# Editing a nanobody against a class B acid phosphatase

An isoleucine on a strand of the target, a class B acid phosphatase from Actinomycetes, offers its backbone for hydrogen bonding with the backbone of the starting nanobody's CDR3 loop. All structures and binding effects described here are computed, not measured in a laboratory.

Target sequence: MNLKGACAVVLAATALTATALSGTASAAPSTLPSYSQWQADVKQAVDPVIPWLRDRVAQGGSKLAIVLDIDNTSLETEYNPGRPNKPVLAVAQWADQHNVSVLFVTARTSSSSARSQLGSAGYPVDGICTRQSGEGTAEGKQRCRRELTEEGYTITANIGNRSTDLEGGDYERGFKLPDYDGQLS

Starting nanobody: QVQLQESGGGLVMTGGSLRLSCAVSGRTSSLFGVAWFRQAPGKEREFVSGMRLSSGTTYSADSVKDRFTISRDKTKNTVYLQMNSLKPEDTAVYYCAATLHVNPDAILRLEDYDYWGQGTQVTVSS

Predicted complex (target, then binder):
């Protein structure tokens, strides 16, 4: 029987503690993190994008592009509606400065509000493709990438926070941003 | 940024012809389509004729399809609307517009146009 001696300074043992872990384990991945944690997770996911693009642009080709999701990828829709997600904005600005088109593929069915928000947030906008009525989300996003490819674009990087943003190919490399098991849509 | 500048409007007699021009400048490589719309006094702005720039495919409203032709000079970045057999009901302000939307049906839809010119008046007298 382990006594109370451990319990005196037990802040380490009980803080280490199965009890704290049991409480925290049940609450863990179902809740959204703080804004600062989300930004750290975004930065970690986005940091490899510009190095990849630099190497990819050096290989040549014409009509190079990136594809960005809008909500909770390009814009901070959950945390700060309408404000730019700064690590993603930096990628878009880099692409623009290096003659890489910045294209948006969204599950939204209307583009006018998205276009206004992206412009106000400072994004270069070279094209938009929206989901058609009756399409599933993954289906609409894949159709959009196929249509952009048929327009002659090479989609080098495809960046989104949901798994449906990356389903179905038609890009050279995918970059998945955090969505915390779907809690961030 | 894209700028559109219309020209070529004016007064013409019924049965006459005009050619409208739309000079397109700025970041034109991102455009998927260009179209002409018109607005008669007291009416809503309506689609006249449009072109998908990648394929050159053209679309025209039924009321004008046998009389109006949209075309493009790639070397001048200029889109034209040739208007023949003009009627008084063609009297309107004609607008050039350009879209960033890749969706196939976006050419036809007013709400999908991102850039607009100032318009040019066409008046058809009887």
């Amino acid at each position: 029987m382990n006594l109370k001696g451990a319990c005196a300074v037990v802040l380490a043992a009980t803080a280490l503690t199965a009890t704290a872990l049991s409480g925290t384990a049940s609450a863990a991945p179902s809740t959204l993190p703080s804004y600062s944690q989300w930004q750290a997770d975004v930065k970690q996911a986005v940091d490899p994008v510009i190095p990849w693009l630099r190497d990819r642009v050096a290989q040549g080709g014409s009509k190079l592009a990136i594809v960005l999701d809008i909500d909770n990828t390009s814009l901070e829709t959950e945390y700060n509606p309408g404000r730019p997600n700064k690590p993603v904005l930096a990628v878009a600005q880099w692409a623009d400065q290096h003659n890489v088109s910045v294209l948006f593929v969204t599950a939204r069915t209307s583009s006018s509000s998205a276009r206004s928000q992206l412009g106000s947030a400072g994004y270069p906008v070279d094209g938009i493709c929206t989901r058609q009525s009756g399409e599933g989300t993954a289906e609409g996003k894949q159709r959009c990438r196929r249509e952009l490819t048929e327009e002659g674009y090479t989609i080098t990087a495809n960046i989104g926070n949901r798994s449906t943003d990356l389903e179905g190919g038609d890009y050279e490399r995918g970059f998945k941003l955090p969505d915390y098991d779907g809690q961030l849509s | 940024q894209v700028q559109l500048q219309e020209s070529g409007g004016g007064l013409v007699m019924t049965g006459g012809s005009l050619r409208l021009s739309c000079a397109v400048s700025g970041r034109t490589s991102s455009l998927f389509g260009v179209a002409w719309f018109r607005q008669a006094p007291g009416k809503e702005r309506e689609f006249v004729s449009g072109m998908r720039l990648s394929s050159g495919t053209t679309y025209s409203a039924d009321s004008v399809k046998d009389r109006f032709t949209i075309s493009r000079d790639k070397t001048k970045n200029t889109v034209y609307l040739q208007m023949n057999s003009l009627k008084p009901e063609d009297t309107a302000v004609y607008y050039c517009a350009a879209t960033l939307h890749v969706n196939p049906d976006a050419i036809l839809r007013l709400e999908d146009y991102d850039y607009w010119g100032q318009g040019t008046q066409v008046t058809v007298s009887s």

Numbering is sequential along each chain and follows no antibody scheme. The isoleucine is target I128, and its partners are binder L100 and V102. Around them, binder R27 forms salt bridges with target D96 and D126, binder R52 with target E151, and binder D114 with target R115. Each candidate edits the working design, the best nanobody so far.

## R to F at position 27, D to E at position 112

Can an aromatic ring replace a CDR1 arginine while a CDR3 acid lengthens?

Prediction: Predicted affinity decreases. R27 pairs with target D96 and D126, whereas D112 only grazes target S111. The candidate cannot be placed reliably, so the lost charge pairing is only a plausible cause.

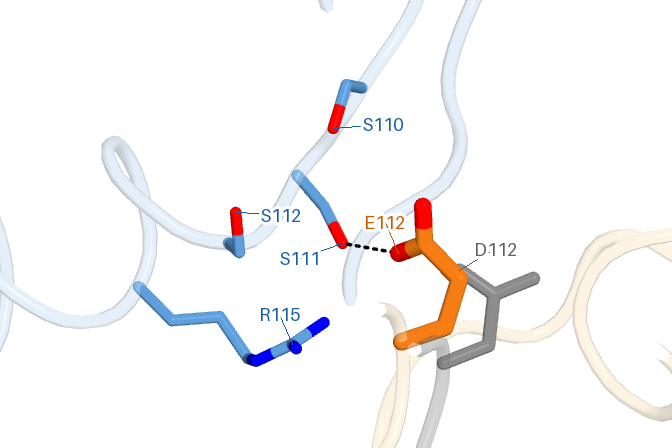
D to E at position 112, with the old side chain gray, the new one orange and target residues, including S111 and R115, blue. These views use one predicted model apiece and draw its polar contacts as dashes; the text counts only contacts that most of the models share.

## R to K at position 27, V to G at position 102

What if CDR1 keeps its charge and CDR3 loses a side chain?

Prediction: The edits decrease predicted affinity. V102 rests against target C129, L148 and E151. No dependable pose emerges, but glycine would remove that packing and might loosen the backbone that pairs with target I128. The shorter lysine could also contribute.

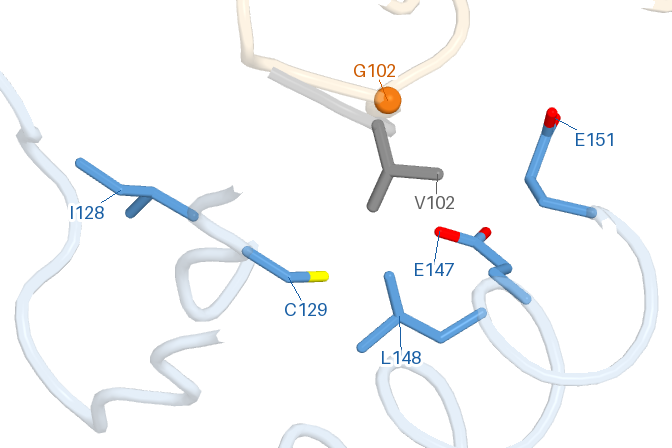
V to G at position 102, overlaid on the earlier design's pose, near target I128, C129, L148 and E151.

## R to Y at position 27, Y to L at position 113

How does tyrosine in CDR1 fare alongside leucine in CDR3?

Prediction: Modelled affinity decreases. Binder Y113 has no lasting target contact, and the new pose is uncertain. Tyrosine cannot reproduce R27's salt bridges to the target aspartates, which may explain the loss.

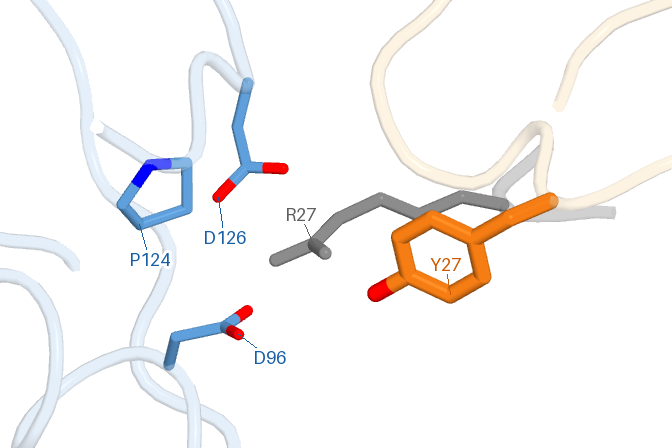
R to Y at position 27, near target D96, P124 and D126.

## L to F at position 100, N to W at position 103

Do aromatic side chains suit the stretch of CDR3 along the target strand?

Prediction: Together they decrease predicted affinity. L100 lies against target V125, and N103 hydrogen-bonds to target T130. The rings may crowd the strand pairing, though there is no trustworthy pose to show it.

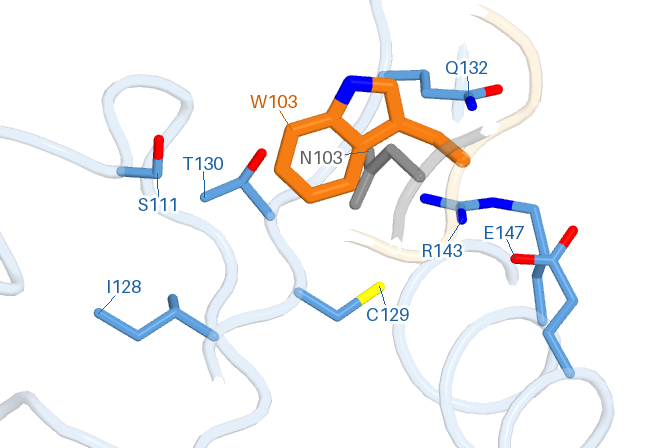
N to W at position 103, near target T130, Q132 and R143.

## F to P at position 32, H to E at position 101

What follows from a proline in CDR1 and an acid in CDR3?

Prediction: Predicted affinity increases, and both edits enter the working design. F32's packing against target L148, E151 and Y153 gives way to P32's light touch on target D126 and G127. E101 loses histidine's hydrogen bond to target S111 but still packs there, and bonds to the backbone and side chain of target T130.

Binder N103 gains a hydrogen bond to target R143, and binder V102 trades packing on target E151 for I128. A closer fit along the strand may outweigh the lost ring, but neither edit is tested alone.

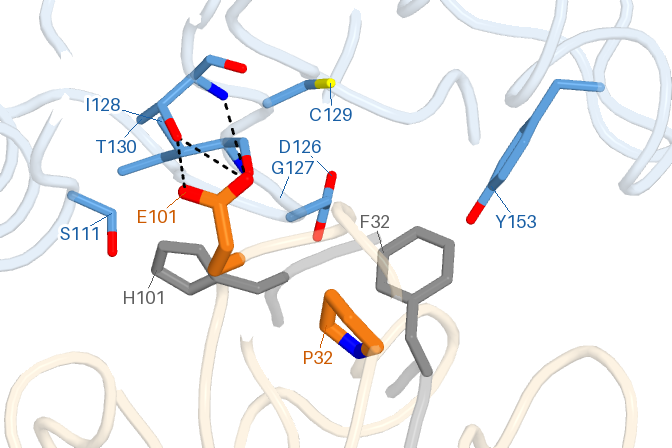
H to E at position 101 and F to P at position 32, near target S111, D126, G127 and T130.

## R to F at position 52, E to D at position 101

What happens when CDR2 loses a charge and the new acid shortens?

Prediction: A large decrease in predicted affinity follows. The pose is unresolved. Phenylalanine cannot keep R52's salt bridge to target E151, and aspartate may fall short of target T130.

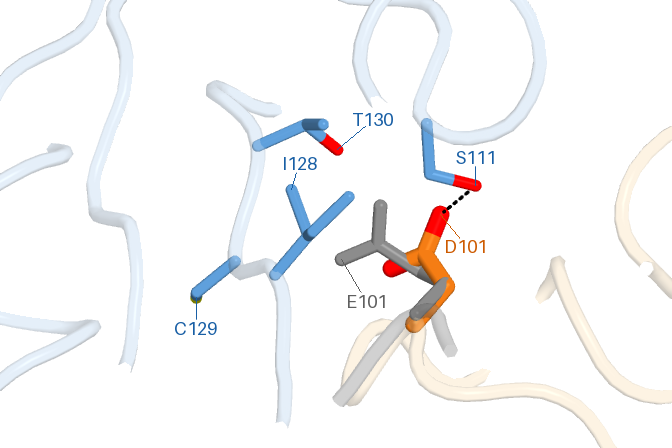
E to D at position 101, near target S111 and T130.

## L to V at position 100, N to Q at position 103

Do conservative edits along the target strand matter?

Prediction: Computed affinity decreases. Binder V100 keeps leucine's contacts and adds packing on target D126 and I128. Q103 still bonds to target T130, but loses asparagine's bonds to that residue's backbone and to target R143. Binder E101 also leaves T130 for a salt bridge with target R115. The extra packing may not repay the disturbed polar network.

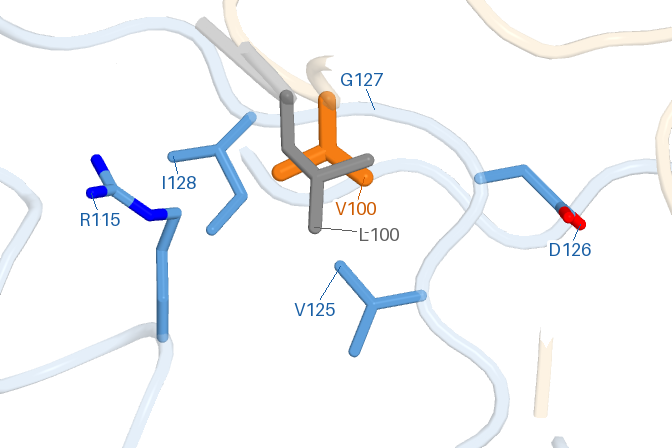
L to V at position 100, near target R115, V125, D126 and I128.

## L to Q at position 100, D to S at position 112

How do neutral polar side chains fare at these CDR3 positions?

Prediction: Predicted affinity decreases sharply. L100 nestles against target R115 and V125, while D112 hardly meets the target. With no reliable new pose, the inference is that glutamine's amide poorly replaces a hydrophobic contact.

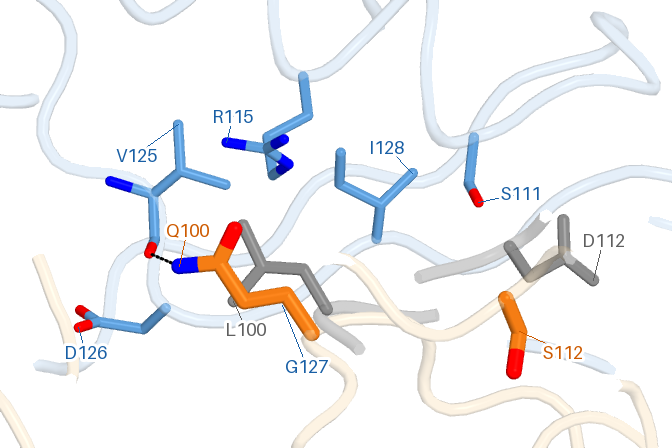
L to Q at position 100 and D to S at position 112, near target S111, R115 and V125.

## S to T at position 30, P to V at position 104

What does branching near the backbone do in CDR1 and CDR3?

Prediction: This pair decreases modelled affinity. S30 sits against target D126, and P104 brushes target E147. These modest contacts do not explain the result, and the candidate's placement is uncertain.

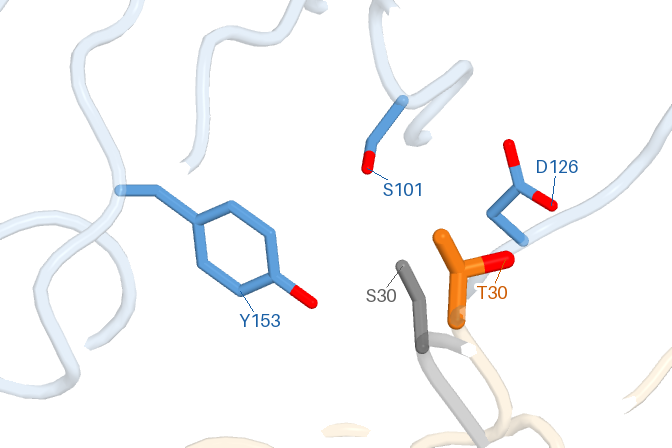
S to T at position 30, near target S101, D126 and Y153.

## R to S at position 27, E to R at position 101

What if CDR1 gives up an arginine and CDR3 gains one?

Prediction: Predicted affinity decreases greatly. Serine cannot replace R27's salt bridges and is probably too short for its packing on target P124. Arginine in place of E101, which bonds to target T130, might be repelled by target R115. No firm pose supports either explanation.

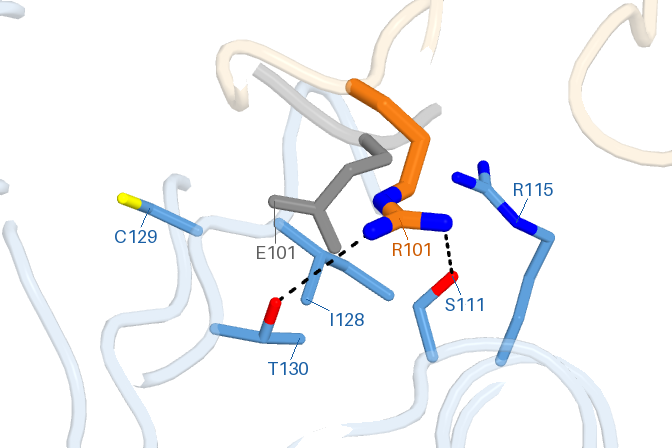
E to R at position 101, near target S111, R115 and T130.

## R to N at position 52, D to Q at position 112

Can amides stand in for charges in CDR2 and CDR3?

Prediction: The result is a steep decrease in predicted affinity. The new contacts cannot be assigned. Since D112 only skims target S111, losing R52's salt bridge to target E151 is the likelier cause, consistent with the earlier phenylalanine candidate.

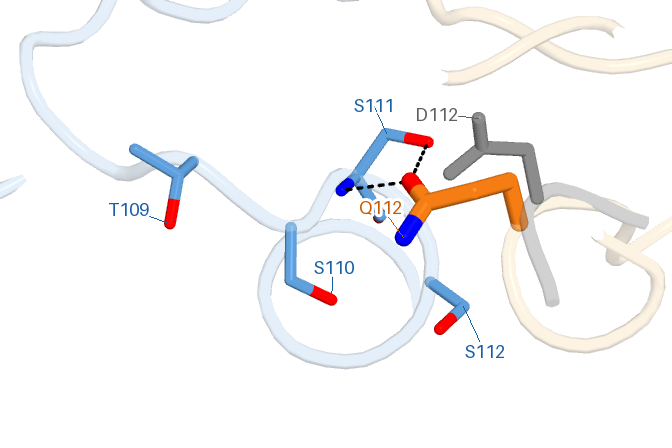
D to Q at position 112, near target S110, S111 and S112.

## S to R at position 30, S to I at position 54

What comes of replacing serines in CDR1 and CDR2 with larger residues?

Prediction: Predicted affinity increases greatly, and both edits are carried forward. Where S30 only meets target D126, R30 forms salt bridges with target D96 and D126, hydrogen-bonds to target N99 and lies against target S101.

I54 gives up serine's hydrogen bond to target E151, packs against target K63, E151 and Y153, and bonds to K63 through its backbone. Binder S55 takes over bonding to E151, while binder E101 loses its bonds to target T130. Both larger residues apparently reach surface that serine cannot, so either could drive the gain.

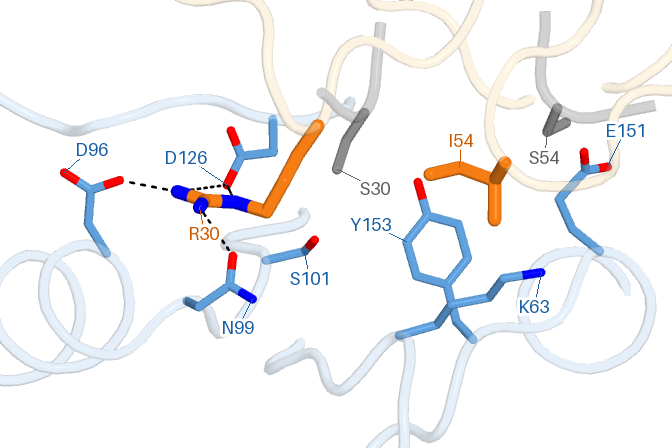
S to R at position 30 and S to I at position 54, near target K63, D96, D126, E151 and Y153.

## R to I at position 30, P to F at position 32

Does a more hydrophobic CDR1, with its original phenylalanine, suit the site?

Prediction: Computed affinity decreases markedly. R30 and P32 both contact target D126, and their replacements yield no convincing pose. Isoleucine lacks the charge and reach that seem to suit this acidic patch, though the ring may share responsibility.

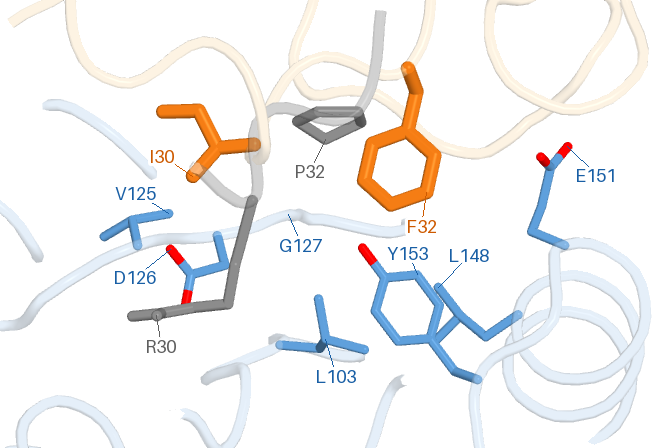
R to I at position 30 and P to F at position 32, near target D126, L148 and Y153.

## E to L at position 101, P to Y at position 104

What if CDR3 exchanges an acid and a proline for leucine and tyrosine?

Prediction: The pair increases predicted affinity and joins the working design. By now E101 hydrogen-bonds to target S111 and pairs with target R115, whereas L101 only brushes target S111, I128 and T130. Y104 replaces proline's packing on target E147 with a backbone hydrogen bond, and binder N103 regains a bond to target T130. Removing proline frees a backbone NH and may let the loop settle better, but the separate effects are unknown.

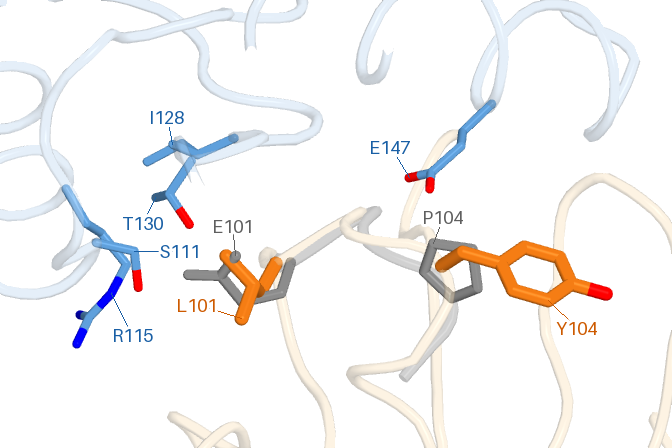
E to L at position 101 and P to Y at position 104, near target S111, T130 and E147.

## R to L at position 30, N to H at position 103

How does leucine at the acidic patch combine with histidine at the strand?

Prediction: There is a large decrease in modelled affinity. L30 loses arginine's polar contacts and scarcely reaches target S101 and D126. H103 keeps asparagine's bonds to target T130 and adds one to target R143, although binder S55 and Y104 lose backbone bonds to the target. The contacts point more toward position 30 without clearing histidine.

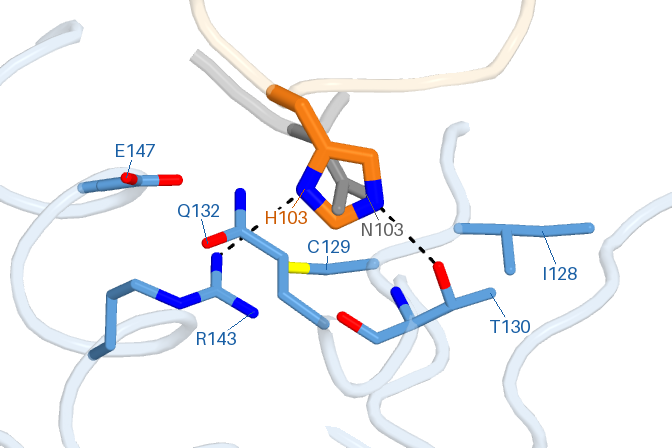
N to H at position 103, near target C129, T130 and R143.

## R to S at position 30, L to R at position 101

What happens if serine returns to CDR1 and arginine enters CDR3?

Prediction: Predicted affinity decreases steeply. S30 hydrogen-bonds to target D126 but lacks arginine's wider network. R101 engages target S111 and T130 more closely than leucine, yet binder V102 loses packing on target I128 and binder Y104 loses its bond to target E147. Both loops may contribute.

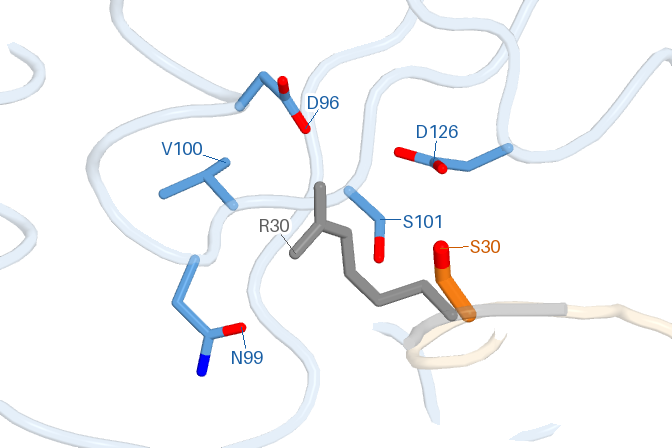
R to S at position 30, near target D96, N99 and D126.

## R to K at position 30, D to P at position 105

Can lysine replace arginine in CDR1 while CDR3 takes a proline?

Prediction: Predicted affinity is about unchanged, and the working design stays. K30 lies along target N99, V100, S101 and D126 without arginine's salt bridges or hydrogen bond. Neither residue at binder position 105 holds a target contact. Length and positive charge may therefore matter more than exact bonds, unless proline offsets a loss.

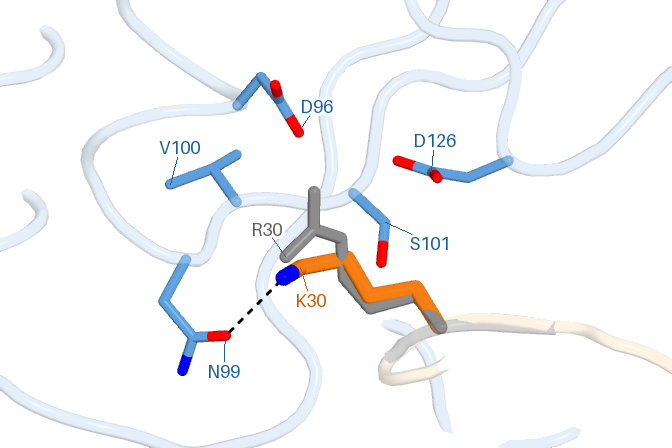
R to K at position 30, near target N99, V100, S101 and D126.

## The final design

The best design overall carries F to P at position 32, S to R at position 30, S to I at position 54, P to Y at position 104 and, by way of glutamate, H to L at position 101. Its predicted affinity is far above the starting nanobody's, and its interface is modelled with confidence.

Final sequence: QVQLQESGGGLVMTGGSLRLSCAVSGRTSRLPGVAWFRQAPGKEREFVSGMRLISGTTYSADSVKDRFTISRDKTKNTVYLQMNSLKPEDTAVYYCAATLLVNYDAILRLEDYDYWGQGTQVTVSS

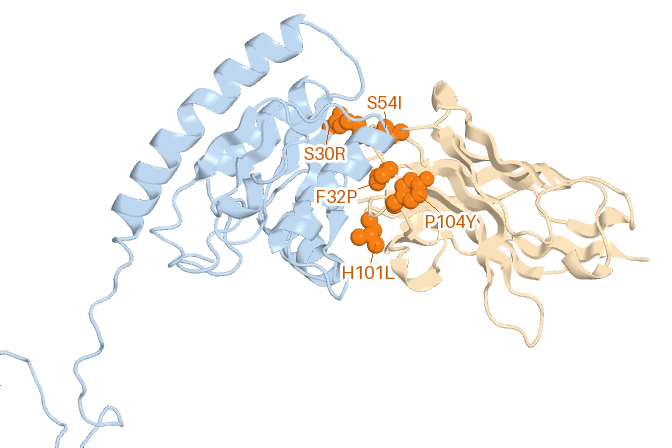
The whole final complex, with the target pale blue, the binder pale orange and side chains that differ from the start as orange spheres.

## What this target wants from a binder

Because the edits come in pairs, preferences at single positions are inferences. In CDR1, the predictions favor long, positive side chains facing target D96 and D126: arginine at position 27 and arginine or lysine at 30, with proline at 32. In CDR2, they favor R52 and S55 pairing with target E151, and a hydrophobic I54 against target K63 and Y153.

In CDR3, they favor aliphatic L100 and V102 pairing by backbone with target I128, a compact polar N103 at target T130, and Y104 at target E147. Binder D114, never edited, keeps its salt bridge to target R115. Position 101 accepts glutamate or leucine in improved designs.

The predictions argue against replacing R27 or R52, and against short or hydrophobic residues at position 30. They also disfavor candidates that put glutamine at 100, glycine at 102, or large rings at 100 and 103, where CDR3 runs along the target strand.